Student: How does a nanobody grip a site that offers exposed backbone, scattered greasy side chains and a couple of lysines? The target is a bacterial DapH/DapD/GlmU-related protein: MGTSERRAGNGTAKSITIGNGCWIGAKSIILGGVSVGPGSVVAAGSIVTRDVPANVLVAGVPAKIKKSLS

The starting nanobody is: QVQLVESGGGLVQAGGSLRLSCAASGITIANYLLAWYRQDPGKQRALVARINGSGIVFYDDSVKGRFTISRDNAKNTVHLQMNSLKPEDTAVYYCNAIDVERLDLYWGQGTQVTVSS

Co-folded model of the target and the binder:
């Protein structure tokens, strides 16, 4: 399933998209194929396994939405 | 008790400048991700500028070149220098602080900025 962007890599490589104004905390891991929406903050040490909407704080392993930033 | 207290808002003519300040107590801002947001009536708060502990900054496209965020860790304050103000900059401005390791999140009470033609 996917667009041409999702078919760009041969094998298993998947891109990560980080929106404008985001902050990714130290020692965080963002899995391939995940998008982080604009203005969002990923807390230190988080593992982001699913897309993150705009303007939220996410944290944890796996990362979950903790607060709205809007 | 943690408090973020904004000051420096007010009424200014278009083309003018204001300097907003945010004084923090109960926390040491050096380890915080700091930001200014603004809110138009009936709308959600929108990110204006952000600065991390290392001094790396982000600005919304609508304010680039006109606004400057800065931090003064010795005084425990964060600032927003707003130059070349436009009526569209009229909003309540909020200081925001996040400790991305402890998940502490704080907002100030807001300061009104009104830019007249």
């Amino acid at each position: 399933m996917g667009t041409s962007e999702r078919r760009a890599g041969n094998g298993t490589a998947k891109s990560i998209t980080i929106g404008n104004g985001c902050w990714i905390g130290a020692k965080s891991i963002i899995l391939g194929g995940v998008s982080v929406g604009p203005g969002s903050v990923v807390a230190a040490g988080s593992i982001v396994t699913r897309d993150v909407p705009a303007n939220v704080l996410v944290a944890g392993v796996p990362a979950k939405i903790k607060k709205s930033l809007s | 008790q943690v408090q973020l207290v904004e000051s420096g808002g007010g009424l200014v003519q278009a083309g003018g400048s204001l300097r907003l300040s945010c004084a923090a107590s109960g926390i040491t801002i050096a380890n915080y991700l700091l930001a200014w947001y603004r809110q138009d009536p009936g709308k959600q708060r929108a990110l204006v500028a952000r600065i991390n502990g290392s001094g790396i900054v982000f600005y919304d496209d609508s304010v680039k070149g006109r606004f400057t965020i800065s931090r003064d860790n010795a005084k425990n304050t964060v600032h927003l220098q707003m130059n070349s103000l436009k009526p569209e900059d009229t909003a309540v401005y909020y200081c925001n602080a996040i400790d991305v390791e402890r998940l502490d999140l704080y907002w100030g009470q807001g300061t009104q900025v009104t830019v007249s033609s």

Tutor: It has to cover the nonpolar patches while satisfying the polar groups it buries. We number each chain sequentially, without an antibody numbering scheme. All the structures and binding outcomes here come from a model's predictions, not from measurements.

Student: What does the substitution p.Leu103Val do in the binder's CDR3?

Tutor: It is predicted to stabilize the complex. Leucine meets only the target's Ala59, whereas valine also reaches Leu57 and Lys66, and the binder's Ile98 gains a contact with the target's Val41. The shorter side chain may let the loop settle closer. This candidate becomes the best design so far.

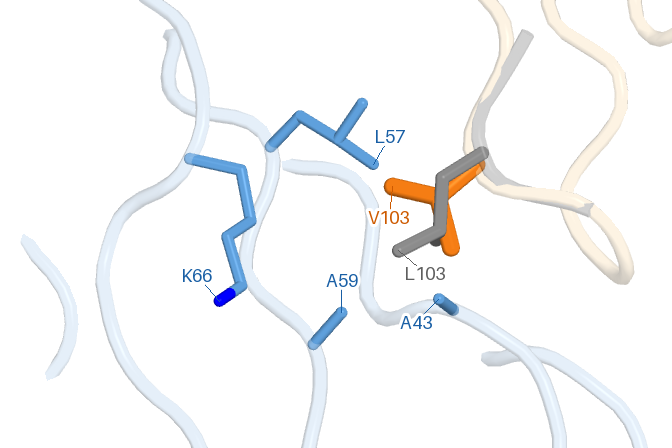
The binder's p.Leu103Val beside target Leu57, Ala59 and Lys66, with the old side chain gray, the new one orange and target residues blue. Dashes in these pictures mark polar contacts in a single prediction; some don't hold up in repeat predictions, and the text doesn't count them.

Student: And p.Arg50Lys, in CDR2?

Tutor: That is predicted to destabilize the complex relative to the best design so far, so arginine stays. Both side chains hydrogen-bond to the backbone of the target's Gly21 and Gly39, but the binder's Ile98 loses Val41. Arginine's broad guanidinium group may bridge those glycines with better geometry than lysine's amine.

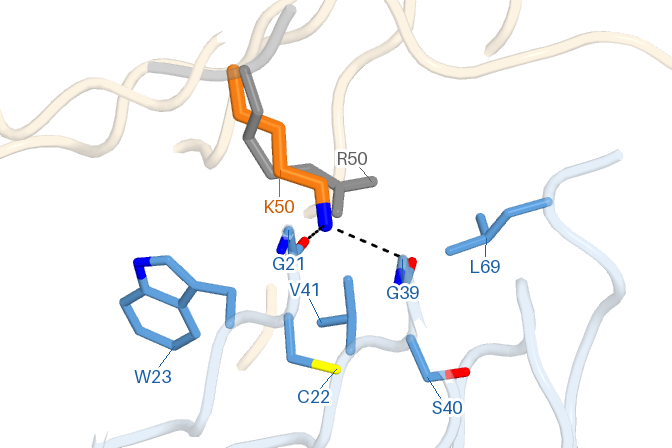
The p.Arg50Lys substitution near target Gly21 and Gly39.

Student: What about p.Leu33Tyr + p.Ile98Val, in CDR1 and CDR3?

Tutor: The pair is predicted to destabilize the complex greatly, and we discard it. Leu33 normally rests against the target's Trp23 and Val41, and Ile98 against Val41, Leu57 and Leu69. The candidate cannot be placed reliably on the target. Crowding by tyrosine or a gap left by valine could each disturb this nonpolar cluster.

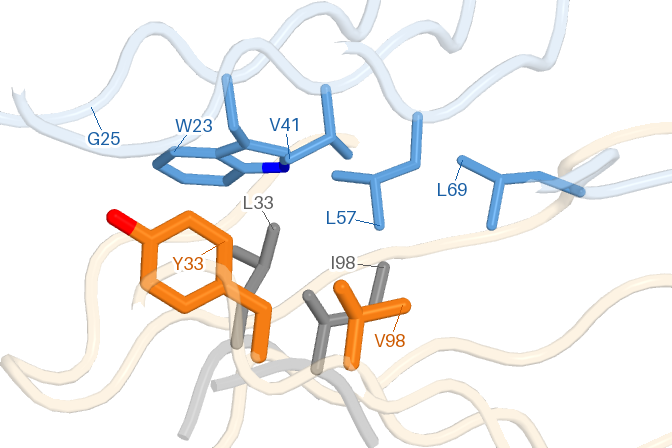
The p.Leu33Tyr + p.Ile98Val substitutions with target Trp23, Val41, Leu57 and Leu69.

Student: How does p.Arg50Tyr fare?

Tutor: Strong destabilization is predicted, with no dependable binding arrangement. Tyrosine can donate a hydrogen bond, but a rigid, neutral ring probably cannot reproduce arginine's link to both target glycines. We keep arginine.

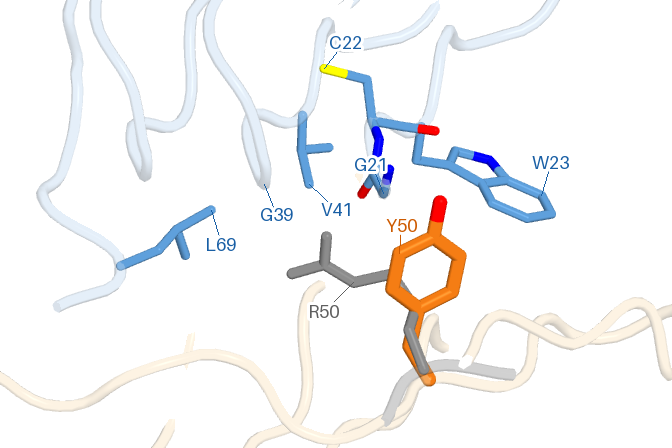
The p.Arg50Tyr substitution near target Gly21, Trp23 and Gly39.

Student: Suppose we make p.Asn52Gly + p.Ile98Trp, in CDR2 and CDR3.

Tutor: Together they are predicted to destabilize the complex severely, and neither is kept. Glycine removes the side chain that lies against the target's Trp23, while tryptophan brings a large ring to Ile98's place among Val41, Leu57 and Leu69. No trustworthy structure emerges, and either change could be responsible.

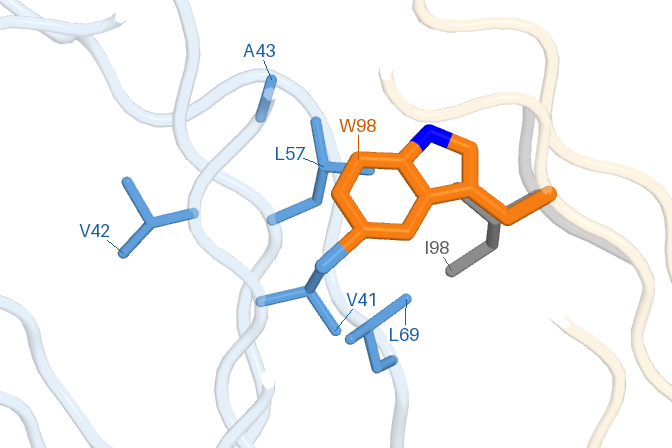
The p.Ile98Trp substitution among target Val41, Leu57 and Leu69.

Student: What happens with p.Arg50Gln?

Tutor: The prediction is a heavily destabilized complex, so we pass over it. Arginine's bonds to the target's Gly21 and Gly39 give way to an uncertain placement. Glutamine has hydrogen-bond donors but is shorter and uncharged, which suggests that polarity alone is insufficient.

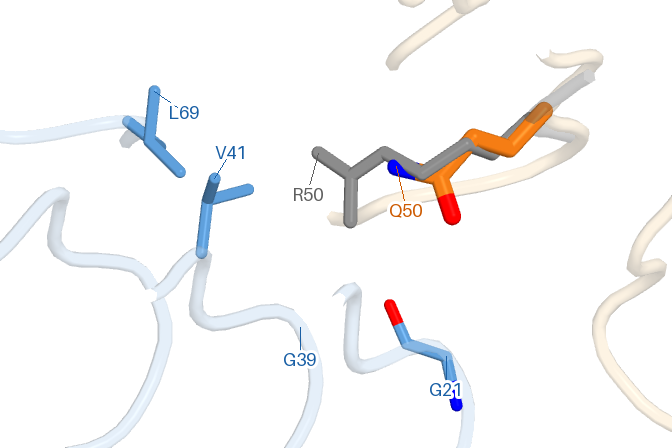
The p.Arg50Gln substitution near target Gly21 and Gly39.

Student: And p.Leu33Asp?

Tutor: It is predicted to destabilize the complex sharply, and leucine stays. The model no longer settles on how the chains meet. Leucine covers the target's Trp23 and Val41, and a carboxylate there would presumably shed water without finding a compensating partner.

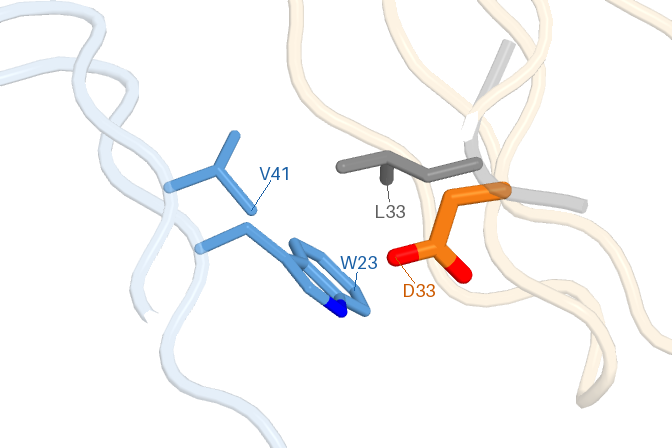
The p.Leu33Asp substitution beside target Trp23 and Val41.

Student: What does p.Leu105Met do in CDR3?

Tutor: Predicted stability is essentially unchanged. Methionine lies against the target's Lys67 and Leu69, just as leucine does. Both are nonpolar and similar in size, so either seems to suit Leu69 and the hydrocarbon stem of the lysine. We retain leucine.

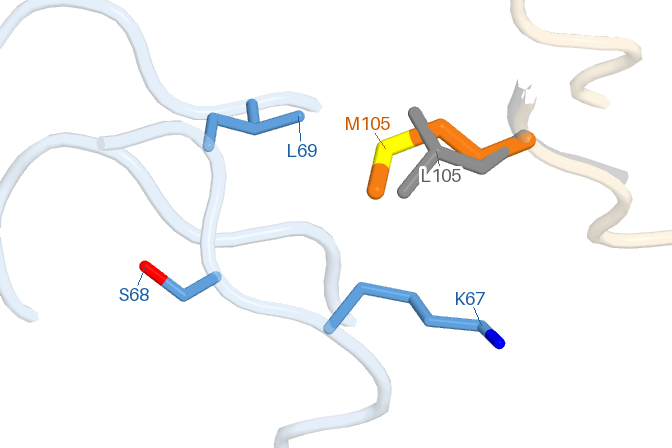
The p.Leu105Met substitution beside target Lys67 and Leu69.

Student: How about p.Asn52Ser + p.Val100Leu, in CDR2 and CDR3?

Tutor: This combination is predicted to stabilize the complex, and it joins Val103 in the best design so far. Serine keeps asparagine's contact with the target's Trp23. Leucine keeps valine's backbone-to-backbone hydrogen bond with the target's Ala44, a bond that needs no particular side chain. The unchanged contacts don't explain the gain, and we cannot credit either substitution alone.

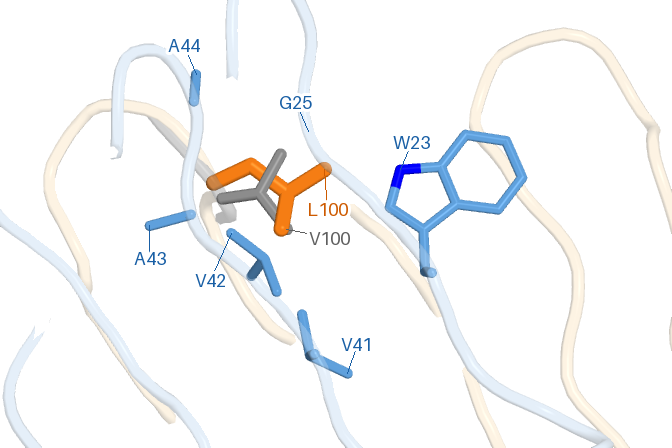
The p.Val100Leu substitution near target Val41, Ala43 and Ala44.

Student: From there, what about p.Ser52Val + p.Leu100Trp?

Tutor: A large destabilization is predicted, so Ser52 and Leu100 remain. With no credible placement, neither the target's Trp23 contact nor its Ala44 bond can be counted on. Tryptophan might push the backbones apart, or branched valine might fit poorly against Trp23.

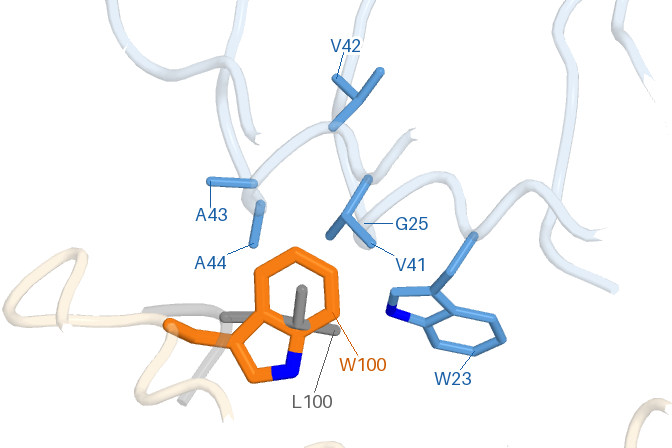
The p.Leu100Trp substitution near target Trp23, Val41 and Ala44.

Student: And p.Arg50Leu?

Tutor: It is predicted to destabilize the complex drastically, leaving the binder's position unresolved. Leucine's side chain cannot hydrogen-bond, so the backbone of the target's Gly21 and Gly39 would lose its partner. Arginine remains.

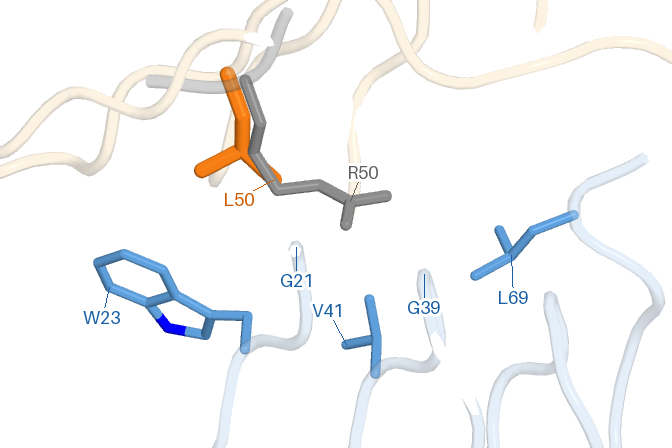
The p.Arg50Leu substitution near target Gly21 and Gly39.

Student: What does p.Leu105Met do now that Ser52 and Leu100 are present?

Tutor: Again, the complex is predicted to be about as stable as before. Methionine keeps the target's Lys67 and Leu69 and adds Leu57, while the binder's Arg45 gains a hydrogen bond to the backbone of the target's Ser70. However, the binder's Ile98 loses Leu69. These shifts may offset one another, and we stay with leucine.

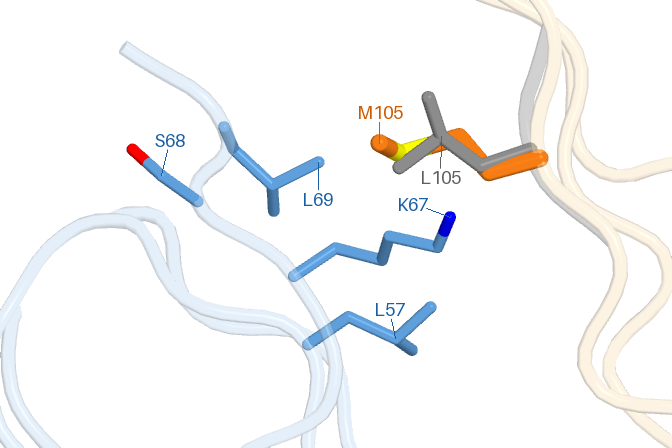
The p.Leu105Met substitution with target Leu57, Lys67 and Leu69.

Student: What comes of p.Val103Phe?

Tutor: Phenylalanine is predicted to destabilize the complex greatly, so valine stays. Valine nestles among the target's Leu57, Ala59 and Lys66, whereas this candidate finds no convincing fit. With valine ahead of leucine and phenylalanine far behind, space here appears limited.

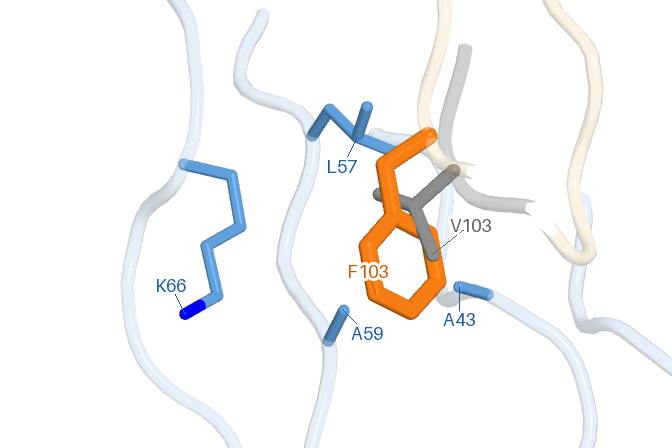
The p.Val103Phe substitution among target Leu57, Ala59 and Lys66.

Student: And p.Leu33Gly + p.Ile98Val?

Tutor: These are predicted to destabilize the complex substantially, and we drop both. Gly33 only grazes the target's Trp23 and loses Val41. Val98 meets Trp23 instead of Val41, Leu57 and Leu69. The binder's Leu100 picks up Val41 and Ala43, but its Leu47 and Ile56 lose the target's Gly21 and Trp23, respectively. Shrinking two central side chains seems to shift the whole interface, though their separate effects are unknown.

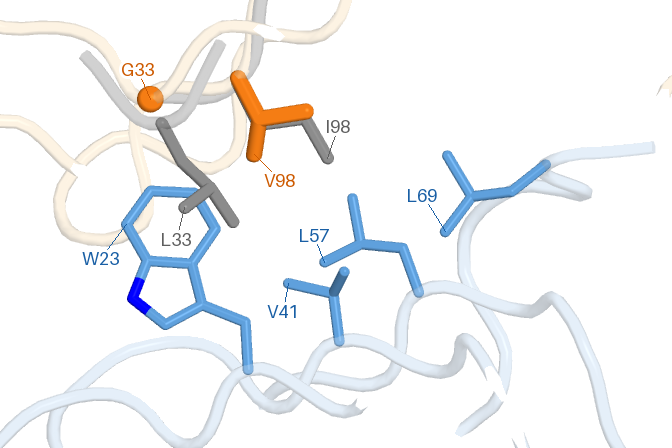
The p.Leu33Gly + p.Ile98Val substitutions with target Trp23, Val41, Leu57 and Leu69.

Student: What about p.Thr28Ser + p.Phe58Tyr, in CDR1 and CDR2?

Tutor: They leave predicted stability much the same and are not adopted. Neither threonine nor serine at 28 touches the target consistently. Tyrosine lies over the target's Asn20 and Gly21 as phenylalanine does, and the binder's Val103 adds a contact with the target's Ala43. Keeping the ring probably preserves what matters at 58.

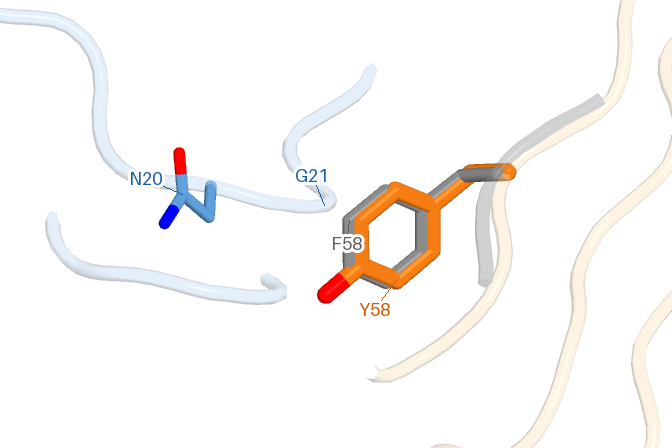
The p.Phe58Tyr substitution over target Asn20 and Gly21.

Student: How does p.Ser52Asp do?

Tutor: It is predicted to destabilize the complex, so we keep serine. Both residues touch the target's Trp23, so the contacts alone don't account for the difference. Plausibly, a negative charge sits less comfortably by that electron-rich ring than neutral serine or asparagine does.

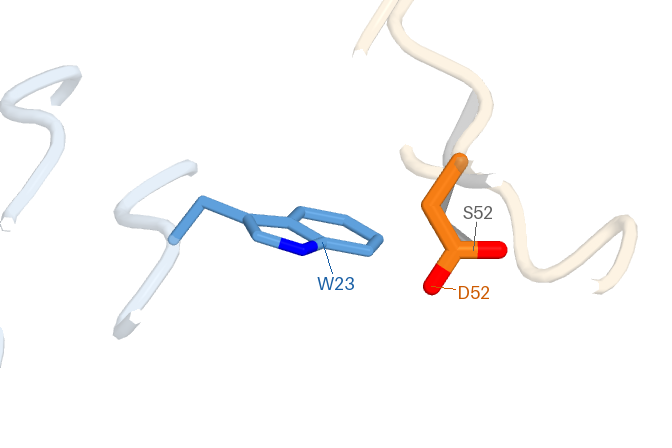
The p.Ser52Asp substitution beside target Trp23.

Student: And p.Phe58Arg?

Tutor: Arginine is predicted to destabilize the complex strongly and is not kept. It meets the target's Trp23 in place of Asn20 and Gly21, and the binder's Ile98 loses the target's Leu69. Glycine leaves the backbone exposed, and a flat ring likely covers it better than a flexible, charged chain.

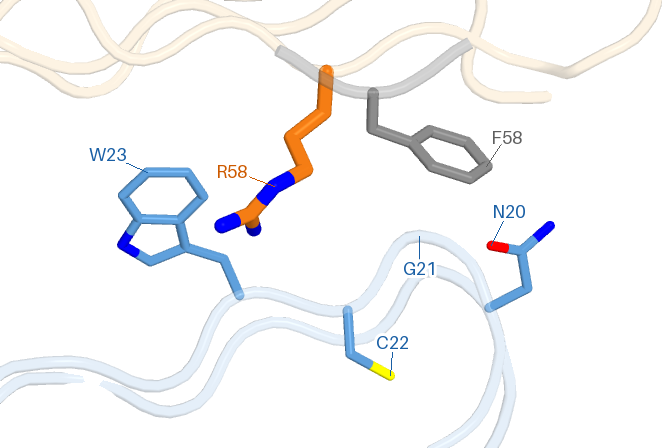
The p.Phe58Arg substitution near target Asn20, Gly21 and Trp23.

Student: Which design is best overall?

Tutor: The one carrying p.Asn52Ser + p.Val100Leu + p.Leu103Val. These are predicted to stabilize the complex greatly relative to the start, although confidence in the modelled interface is only moderate. Its sequence is: QVQLVESGGGLVQAGGSLRLSCAASGITIANYLLAWYRQDPGKQRALVARISGSGIVFYDDSVKGRFTISRDNAKNTVHLQMNSLKPEDTAVYYCNAIDLERVDLYWGQGTQVTVSS

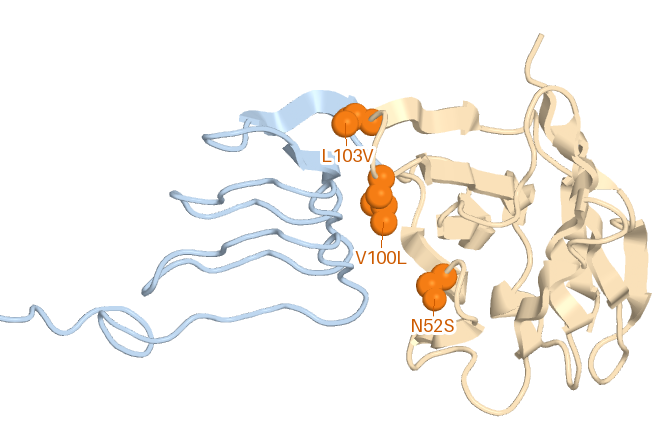
The whole final complex, with the target pale blue, the binder pale orange and side chains that differ from the start as orange spheres.

Student: So what does this target want from a binder?

Tutor: The predictions favor arginine at binder position 50, bonding to the backbone of the target's Gly21 and Gly39, and an aromatic ring at 58 over Asn20 and Gly21. They favor medium-sized nonpolar side chains, Leu33 and Ile98, across the target's Trp23, Val41, Leu57 and Leu69, although position 98 never changes alone. Compact valine suits 103, and leucine or methionine suits 105. Ser52 and Leu100 are favored as a pair, preserving the Trp23 contact and the Ala44 backbone bond. In the binder's framework, Tyr37 and Trp107 help cover the target's Leu69.

The predictions argue against replacing Arg50, even with lysine, and against aspartate at 33 or 52, arginine at 58 and phenylalanine at 103. Large rings at 33, 98 or 100 are also suspect, as is shrinking 33 and 98, but that evidence comes only from paired substitutions.